Our target was a PPPDE domain-containing protein from the fungal family Aspergillaceae, possibly a single domain of it, with this sequence: MPTKAYIAVYIGDPVDFTKYRHTALFFEFPSYSLLMHITGAQGFFEFQKQEDYDPRNSRKLASLIKVDDISDSFTPTSIESIVSTTPIRNGRADRDWNCHNWVGEALNRLIEAGSLEFSKREAAVDKMIDICMEARHEE

The binder was a nanobody, which started as: QVQLVESGGGLVQAGDSLRLSCAASGRIVSRLGMGWFRQAPGKERERVASINPSGSSTDYADSVKGRFTISRDNAKRTLYLQMNTLKPEDTAVYYCAARFQSSYFYWGQGTQVTVSS

Co-folded model of the target and the binder:
Amino acid sequence: MPTKAYIAVYIGDPVDFTKYRHTALFFEFPSYSLLMHITGAQGFFEFQKQEDYDPRNSRKLASLIKVDDISDSFTPTSIESIVSTTPIRNGRADRDWNCHNWVGEALNRLIEAGSLEFSKREAAVDKMIDICMEARHEE
Amino acid sequence: QVQLVESGGGLVQAGDSLRLSCAASGRIVSRLGMGWFRQAPGKERERVASINPSGSSTDYADSVKGRFTISRDNAKRTLYLQMNTLKPEDTAVYYCAARFQSSYFYWGQGTQVTVSS
Repeated sequence: MPTKAYIAVYIGDPVDFTKYRHTALFFEFPSYSLLMHITGAQGFFEFQKQEDYDPRNSRKLASLIKVDDISDSFTPTSIESIVSTTPIRNGRADRDWNCHNWVGEALNRLIEAGSLEFSKREAAVDKMIDICMEARHEE
Repeated sequence: QVQLVESGGGLVQAGDSLRLSCAASGRIVSRLGMGWFRQAPGKERERVASINPSGSSTDYADSVKGRFTISRDNAKRTLYLQMNTLKPEDTAVYYCAARFQSSYFYWGQGTQVTVSS
């Protein structure tokens, strides 16, 4: 049974502006599910994970974007290890870096491991950005 | 899907002008910021110029201020870089890029600019 990989896009808080929308990676393994993302303020991002959490049950979910299926030759532990070790950029030179970058970089690391196709990652990230931009832009 | 294709590179002599174009496609491209980057052999890729989605705000690396002009035509979905008074140190592969918020998520394949003395 392959792993199903998704990007979860959440509506903005405190106001649903594009700049406040949040993204996470969601994996459905055969026996459990896993949400992984970074949370916090600029310069203070931290990795978070939630086992057996389903974004579809959240009233804050804007969209759940299918990325691809990952072969079951890649174990849940190997996928978690690749994603959770994706570098977090909290330096003063990284003031523009955020959760969307982290999601994109984690997907690149899955490609480098051979578990994900480049074209699938590109399509999913494009959709992620499109969904984020459906929110109101601050004037 | 956003796709970016650069054109207009070539071999020129110091002091010449050259205009690069980037054909952009995709439904959201007019709402993205854009920029030009360059990479010389053995060096890190560096930002040359950037422009906001509407075209009303631009920014330049110090090394090109006064010589290069970034502009965009959203009706044609095209980004431009006018490069005047070219120097041998401007020799590089030039990349078109598009950004969401502050991060560049889309990149072209590059066009070579070579400035001989």

The site was largely helical, taking in target residues from Arg121 to His137, a patch from Asp96 to Asn101, and Thr18 and Lys19. Numbering runs sequentially along each chain, not by an antibody scheme. Every structure and outcome here was computed, and none was measured.

## Round 1: R31L + Y106F

The double swap R31L + Y106F ranked worse than the start. Binder Arg31, in CDR1, had hydrogen-bonded to the target's Met133 backbone, and Tyr106, in CDR3, to its Asp126. Neither new side chain could make such bonds, but no reliable pose emerged and their effects could not be separated.

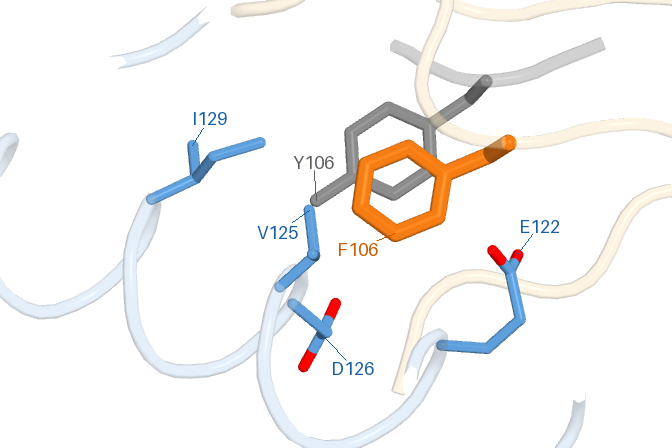
Y106F, with the old side chain gray, the new one orange, and target Glu122, Val125, Asp126 and Ile129 blue. Each close-up shows one of several predicted models, with close polar atoms joined by dashes; only those that persist from model to model count as bonds in the text.

## Round 2: F105H

F105H also ranked lower than the start. In CDR3, Phe105 had rested against target His100, Val125 and Ile129. The variant's placement was uncertain, though a more polar ring may have suited these particular neighbors poorly.

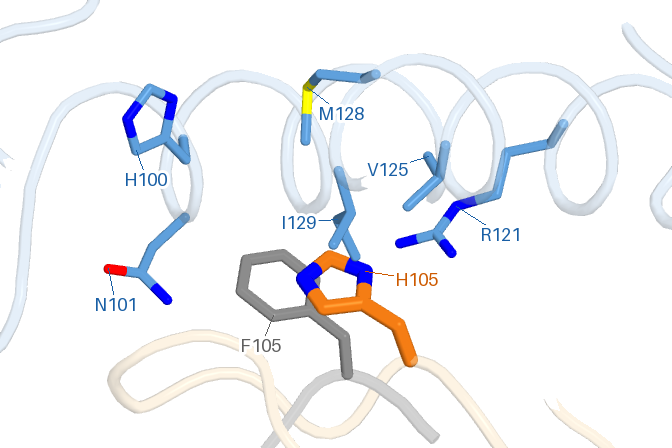
F105H beside target His100, Val125 and Ile129.

## Round 3: R31T + Q101S

With R31T + Q101S, the nanobody was expected to be a weaker binder. Its Arg31 had reached the target's Met133 backbone, and its CDR3 Gln101 had hydrogen-bonded to target Asn98. Shorter side chains might have missed either partner, but there was no dependable pose to check.

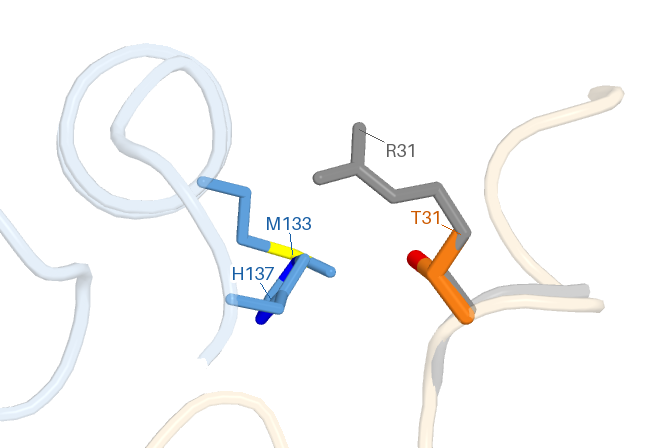
R31T, laid onto the earlier pose, near target Met133 and His137.

## Round 4: F105M + Y106S

F105M + Y106S ranked worse, leaving the start as the best design so far. The swaps removed the binder rings that had covered target Val125, Asp126 and Ile129. Lost packing was a plausible cause, although the new contacts remained uncertain.

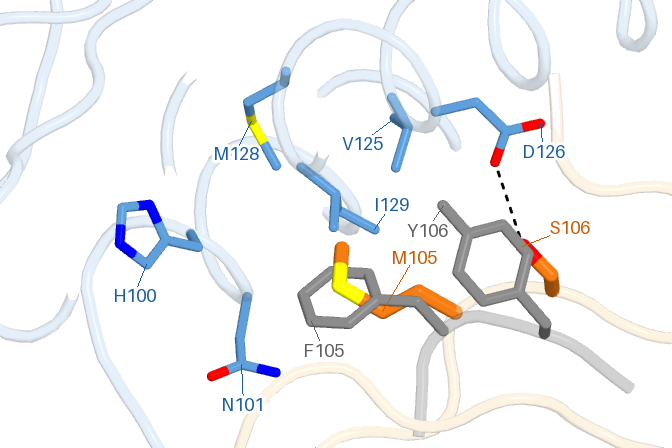
F105M + Y106S facing target His100, Val125, Asp126 and Ile129.

## Round 5: I28R + S102D

I28R + S102D ranked better, and both swaps were carried forward. In CDR1, Ile28 had lain against target Ile129, Asp130 and Met133. Arginine formed a salt bridge with Asp130 and touched Met133 and Glu134, a reasonable match for an acidic stretch.

In CDR3, Asp102 kept serine's contact with target Asp96, despite bringing like charges together. Binder Arg31 also gained contacts with target Thr18, Ala135 and His137. Neither swap could be credited alone.

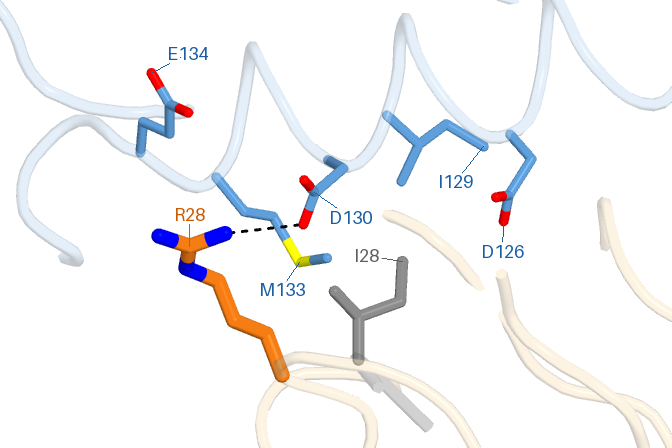
I28R beside target Asp130, Met133 and Glu134.

## Round 6: F105H

Tried on this new background, F105H ranked lower. Binder Phe105 had been sitting against target His100, Asn101, Val125 and Ile129, much as before. Histidine again gave no trustworthy pose, perhaps because those surroundings still favored a nonpolar ring.

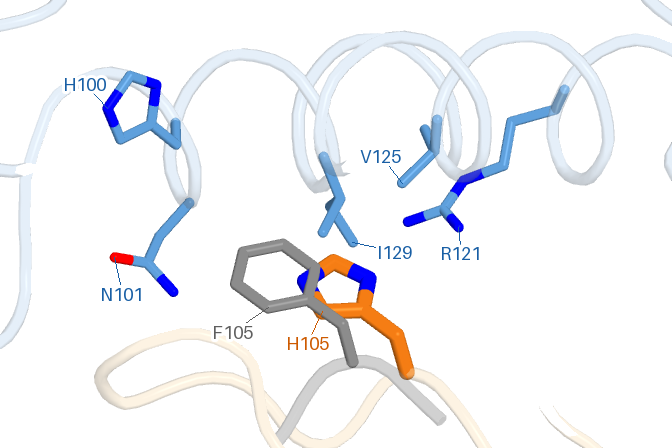
F105H among target His100, Asn101, Val125 and Ile129.

## Round 7: R31I

R31I ranked far worse. Binder Arg31 had hydrogen-bonded to target Thr18 and His137 and to the backbones of Met133 and Ala135. The variant could not be placed reliably, but short, nonpolar isoleucine had no way to reproduce that network, which probably explained the drop.

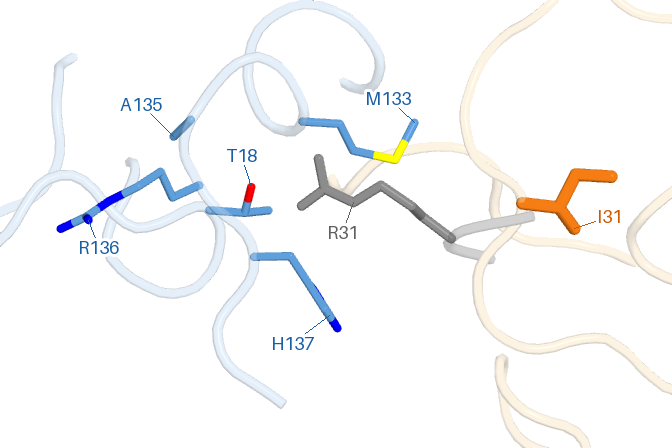
R31I, laid onto the earlier pose, near target Thr18, Met133, Ala135 and His137.

## Round 8: R27T + R31K

The CDR1 pair R27T + R31K was expected to bind more weakly. Binder Thr27 lost arginine's contact with target Asp130, while Lys31 kept only the packing against target Met133. Positive charge alone apparently could not replace arginine's broad hydrogen-bonding tip, though either swap might have contributed.

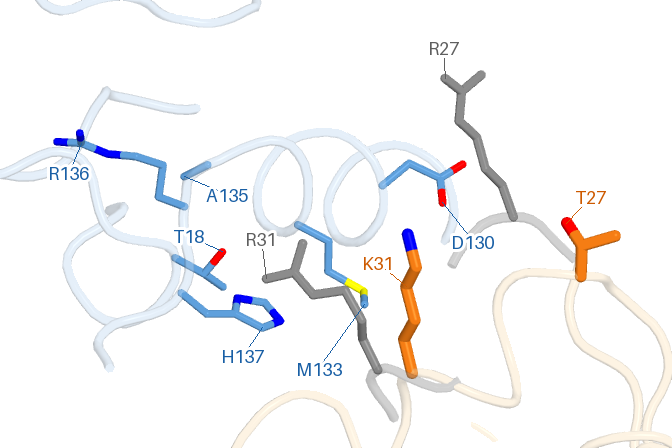
R27T + R31K with target Thr18, Asp130, Met133 and His137.

## Round 9: L32I

L32I ranked far lower than the best design so far. In CDR1, Leu32 had leaned on target Met133. Isoleucine branches closer to the backbone and may have disturbed the loop, but with no settled pose, the contacts did not explain so large a fall.

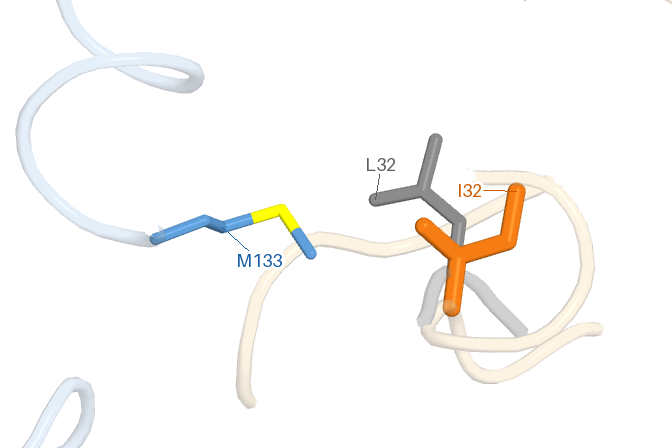
L32I next to target Met133.

## Round 10: S103L

S103L was expected to be a stronger binder and was kept. In CDR3, Ser103 had hydrogen-bonded to target Asn101, whereas leucine only grazed His100, Asn101, Val125, Met128 and Ile129.

The benefit may have come from adjustments elsewhere. Binder Arg28 gained a hydrogen bond to the target's Met133 backbone, the binder's Asp102 backbone bonded to Asn101, and its Phe105 reached target Glu122. Meanwhile, framework Gln1 and Val2 let go of target Asp126.

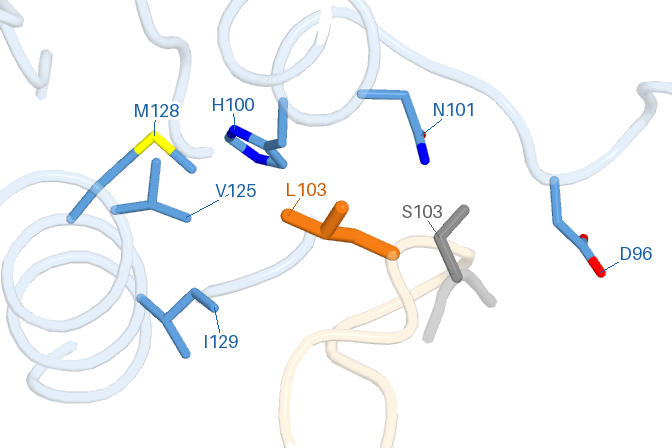
S103L near target His100, Asn101, Val125, Met128 and Ile129.

## Round 11: L103K

L103K ranked far worse. Binder Leu103 had sat at the edge of the target's hydrophobic Val125, Met128 and Ile129. A charge was probably unwelcome there, although the prediction offered no firm pose to confirm it.

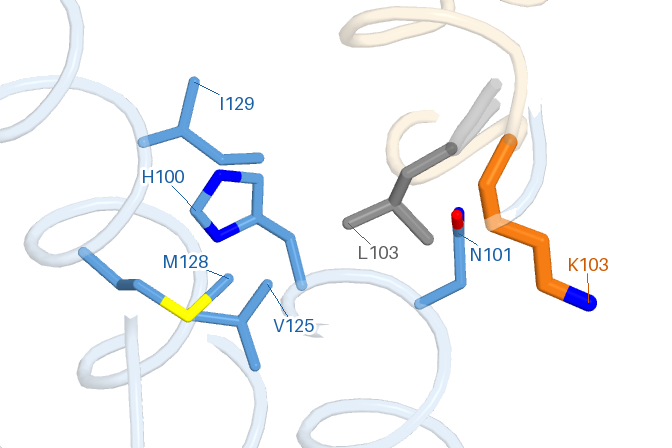
L103K facing target Val125, Met128 and Ile129.

## Round 12: R31K

On its own, R31K was expected to be a far weaker binder. Arginine had linked target Thr18, Met133, Ala135 and His137, and the lysine variant found no convincing placement. Since the charge was conserved, arginine's shape and hydrogen bonding seemed to be what mattered.

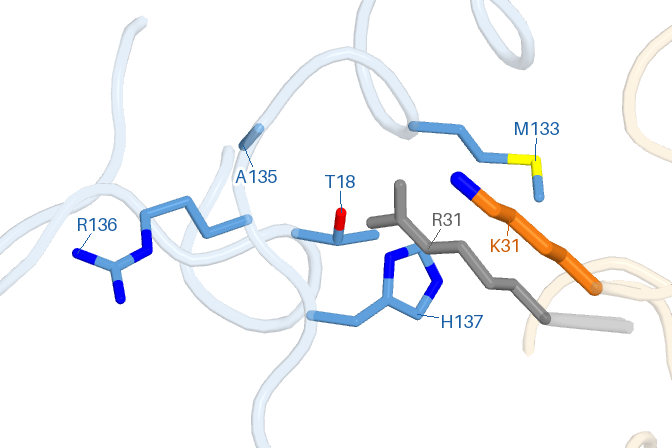
R31K beside target Thr18, Met133, Ala135 and His137.

## Round 13: L103Y

L103Y ranked lower. Tyrosine replaced leucine's light contacts with packing against target Asn101, and the binder's Asp102 backbone lost its bond to that residue. Binder Phe105 traded target Glu122 and Asp126 for His100, while framework Val2 regained Asp126. The bulkier ring may have undone the arrangement that came with leucine.

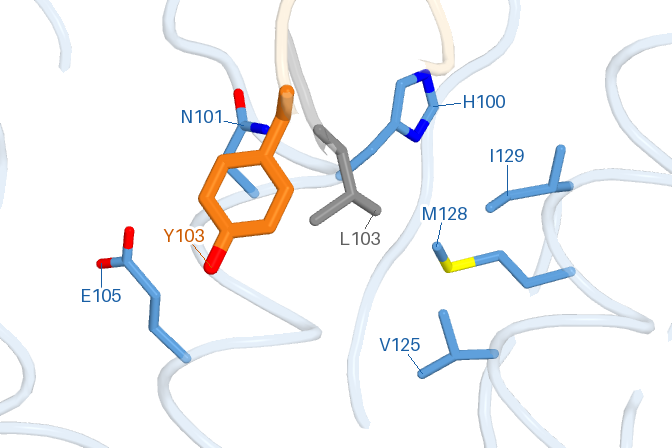
L103Y near target His100, Asn101 and Val125.

## Round 14: R28Y

R28Y ranked about the same, so arginine stayed. Tyrosine retained only the packing on target Met133, and the salt bridges from binder Arg28 and Arg27 to target Asp130 disappeared. Those charge pairs were apparently less important than they looked.

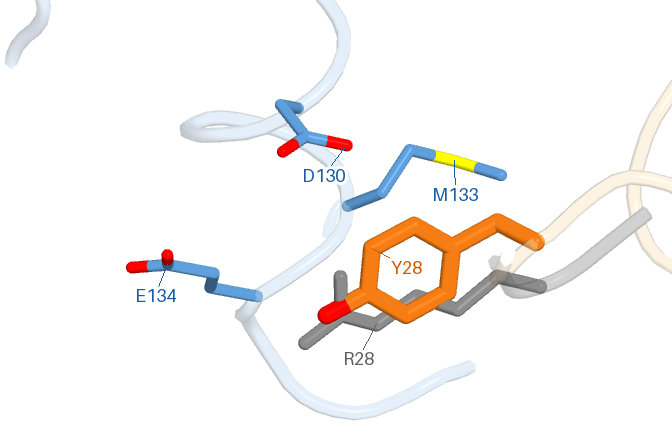
R28Y alongside target Asp130, Met133 and Glu134.

## Round 15: S54T

S54T left the ranking essentially unchanged and was not kept. In CDR2, Ser54 had only brushed target Glu139, and threonine made no lasting contact, suggesting a peripheral position.

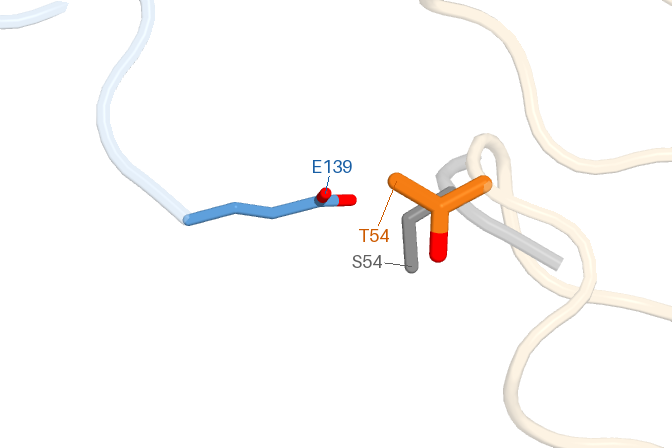
S54T near target Glu139.

## Round 16: Y106N

Y106N ranked worse. Asparagine still hydrogen-bonded to target Asp126, but lost tyrosine's packing against Asp126 and Ile129. Other contacts shifted too, yet the likely lesson was that the ring contributed something beyond its hydrogen bond.

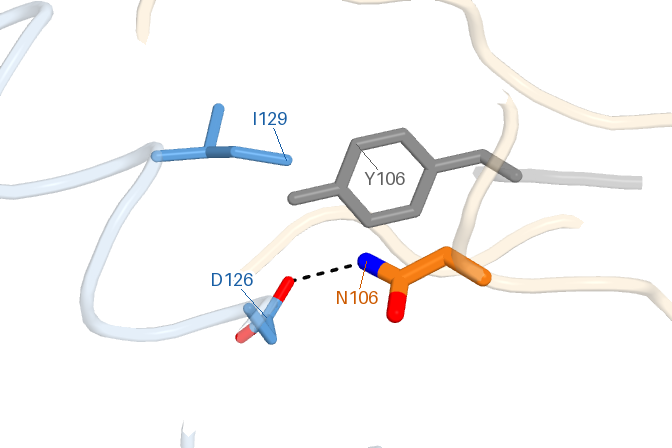
Y106N facing target Asp126 and Ile129.

## Round 17: F105H

This time F105H ranked higher and became the best design so far. Binder Phe105 had been lying against target Glu122, Val125, Asp126 and Ile129. Histidine preserved all of that and added a hydrogen bond to the Glu122 backbone, although binder Arg31 lost its bond to target Ala135.

Only S103L separated this background from that of round 6. Leucine had plausibly shifted the ring away from target His100 and toward a partner for its polar nitrogen.

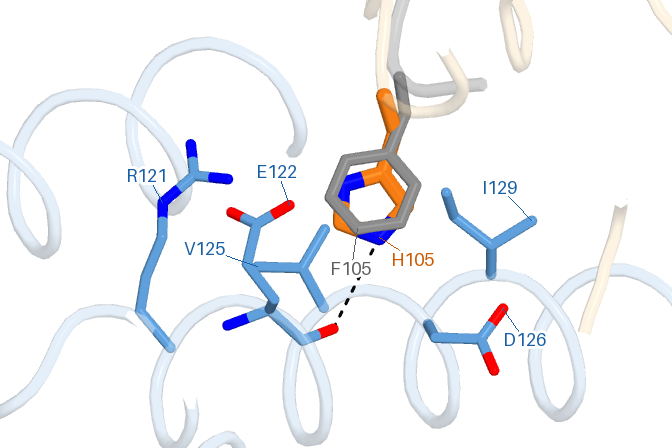
F105H beside target Glu122, Val125, Asp126 and Ile129.

## Round 18: Q101L

Q101L ranked far lower and was discarded. Binder Gln101 had hydrogen-bonded to target Asn98, whereas leucine merely skimmed Asp96, Asn98 and His100. Binder Leu103 also lost its packing on His100. This polar patch seemed to need a polar partner.

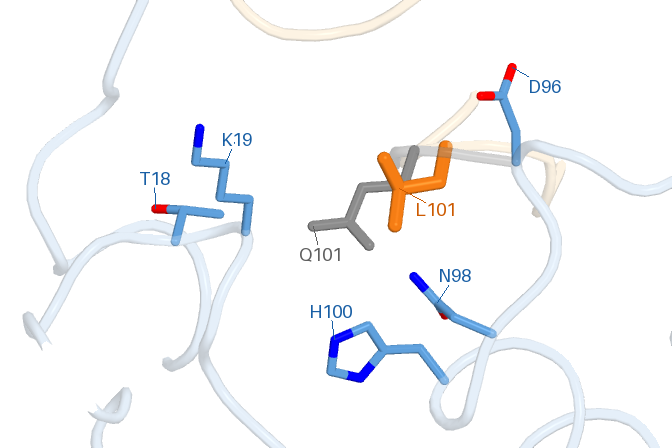
Q101L near target Asp96, Asn98 and His100.

## The design and its target

The overall best carried I28R + S102D + S103L + F105H and ranked far better than the start, with a confidently predicted interface. Its sequence was: QVQLVESGGGLVQAGDSLRLSCAASGRRVSRLGMGWFRQAPGKERERVASINPSGSSTDYADSVKGRFTISRDNAKRTLYLQMNTLKPEDTAVYYCAARFQDLYHYWGQGTQVTVSS

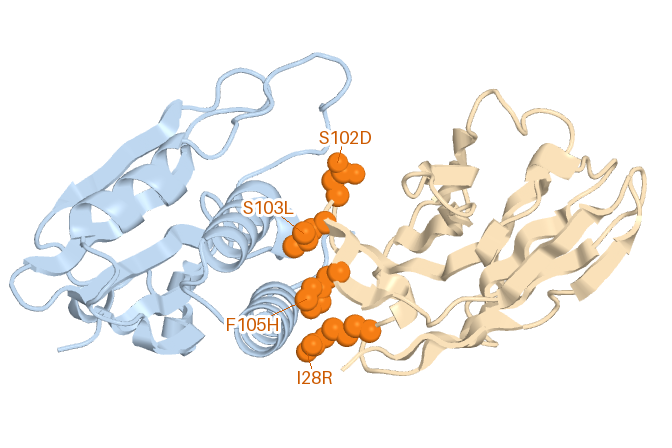
The whole complex, with the target pale blue, the binder pale orange, and side chains that differ from the start as orange spheres.

So what did this target want? In CDR1, the predictions favored Arg31, bonding to target Thr18 and the Met133 backbone, and Leu32 against Met133. Even the conservative swaps to lysine and isoleucine, respectively, were costly. Binder position 28 was more forgiving, accepting arginine or tyrosine.

In CDR3, they favored hydrogen-bonding Gln101 opposite target Asn98, and aromatic Tyr106 over target Asp126 and Ile129. Binder position 103 did best with moderately sized, nonpolar leucine, and only with that present did histidine outrank phenylalanine at 105. Binder Phe100 packed across the site but was never varied, and Asp102 was never tested alone.

The predictions argued against lysine or tyrosine at binder position 103, a nonpolar replacement at 101, and losing the ring at 106.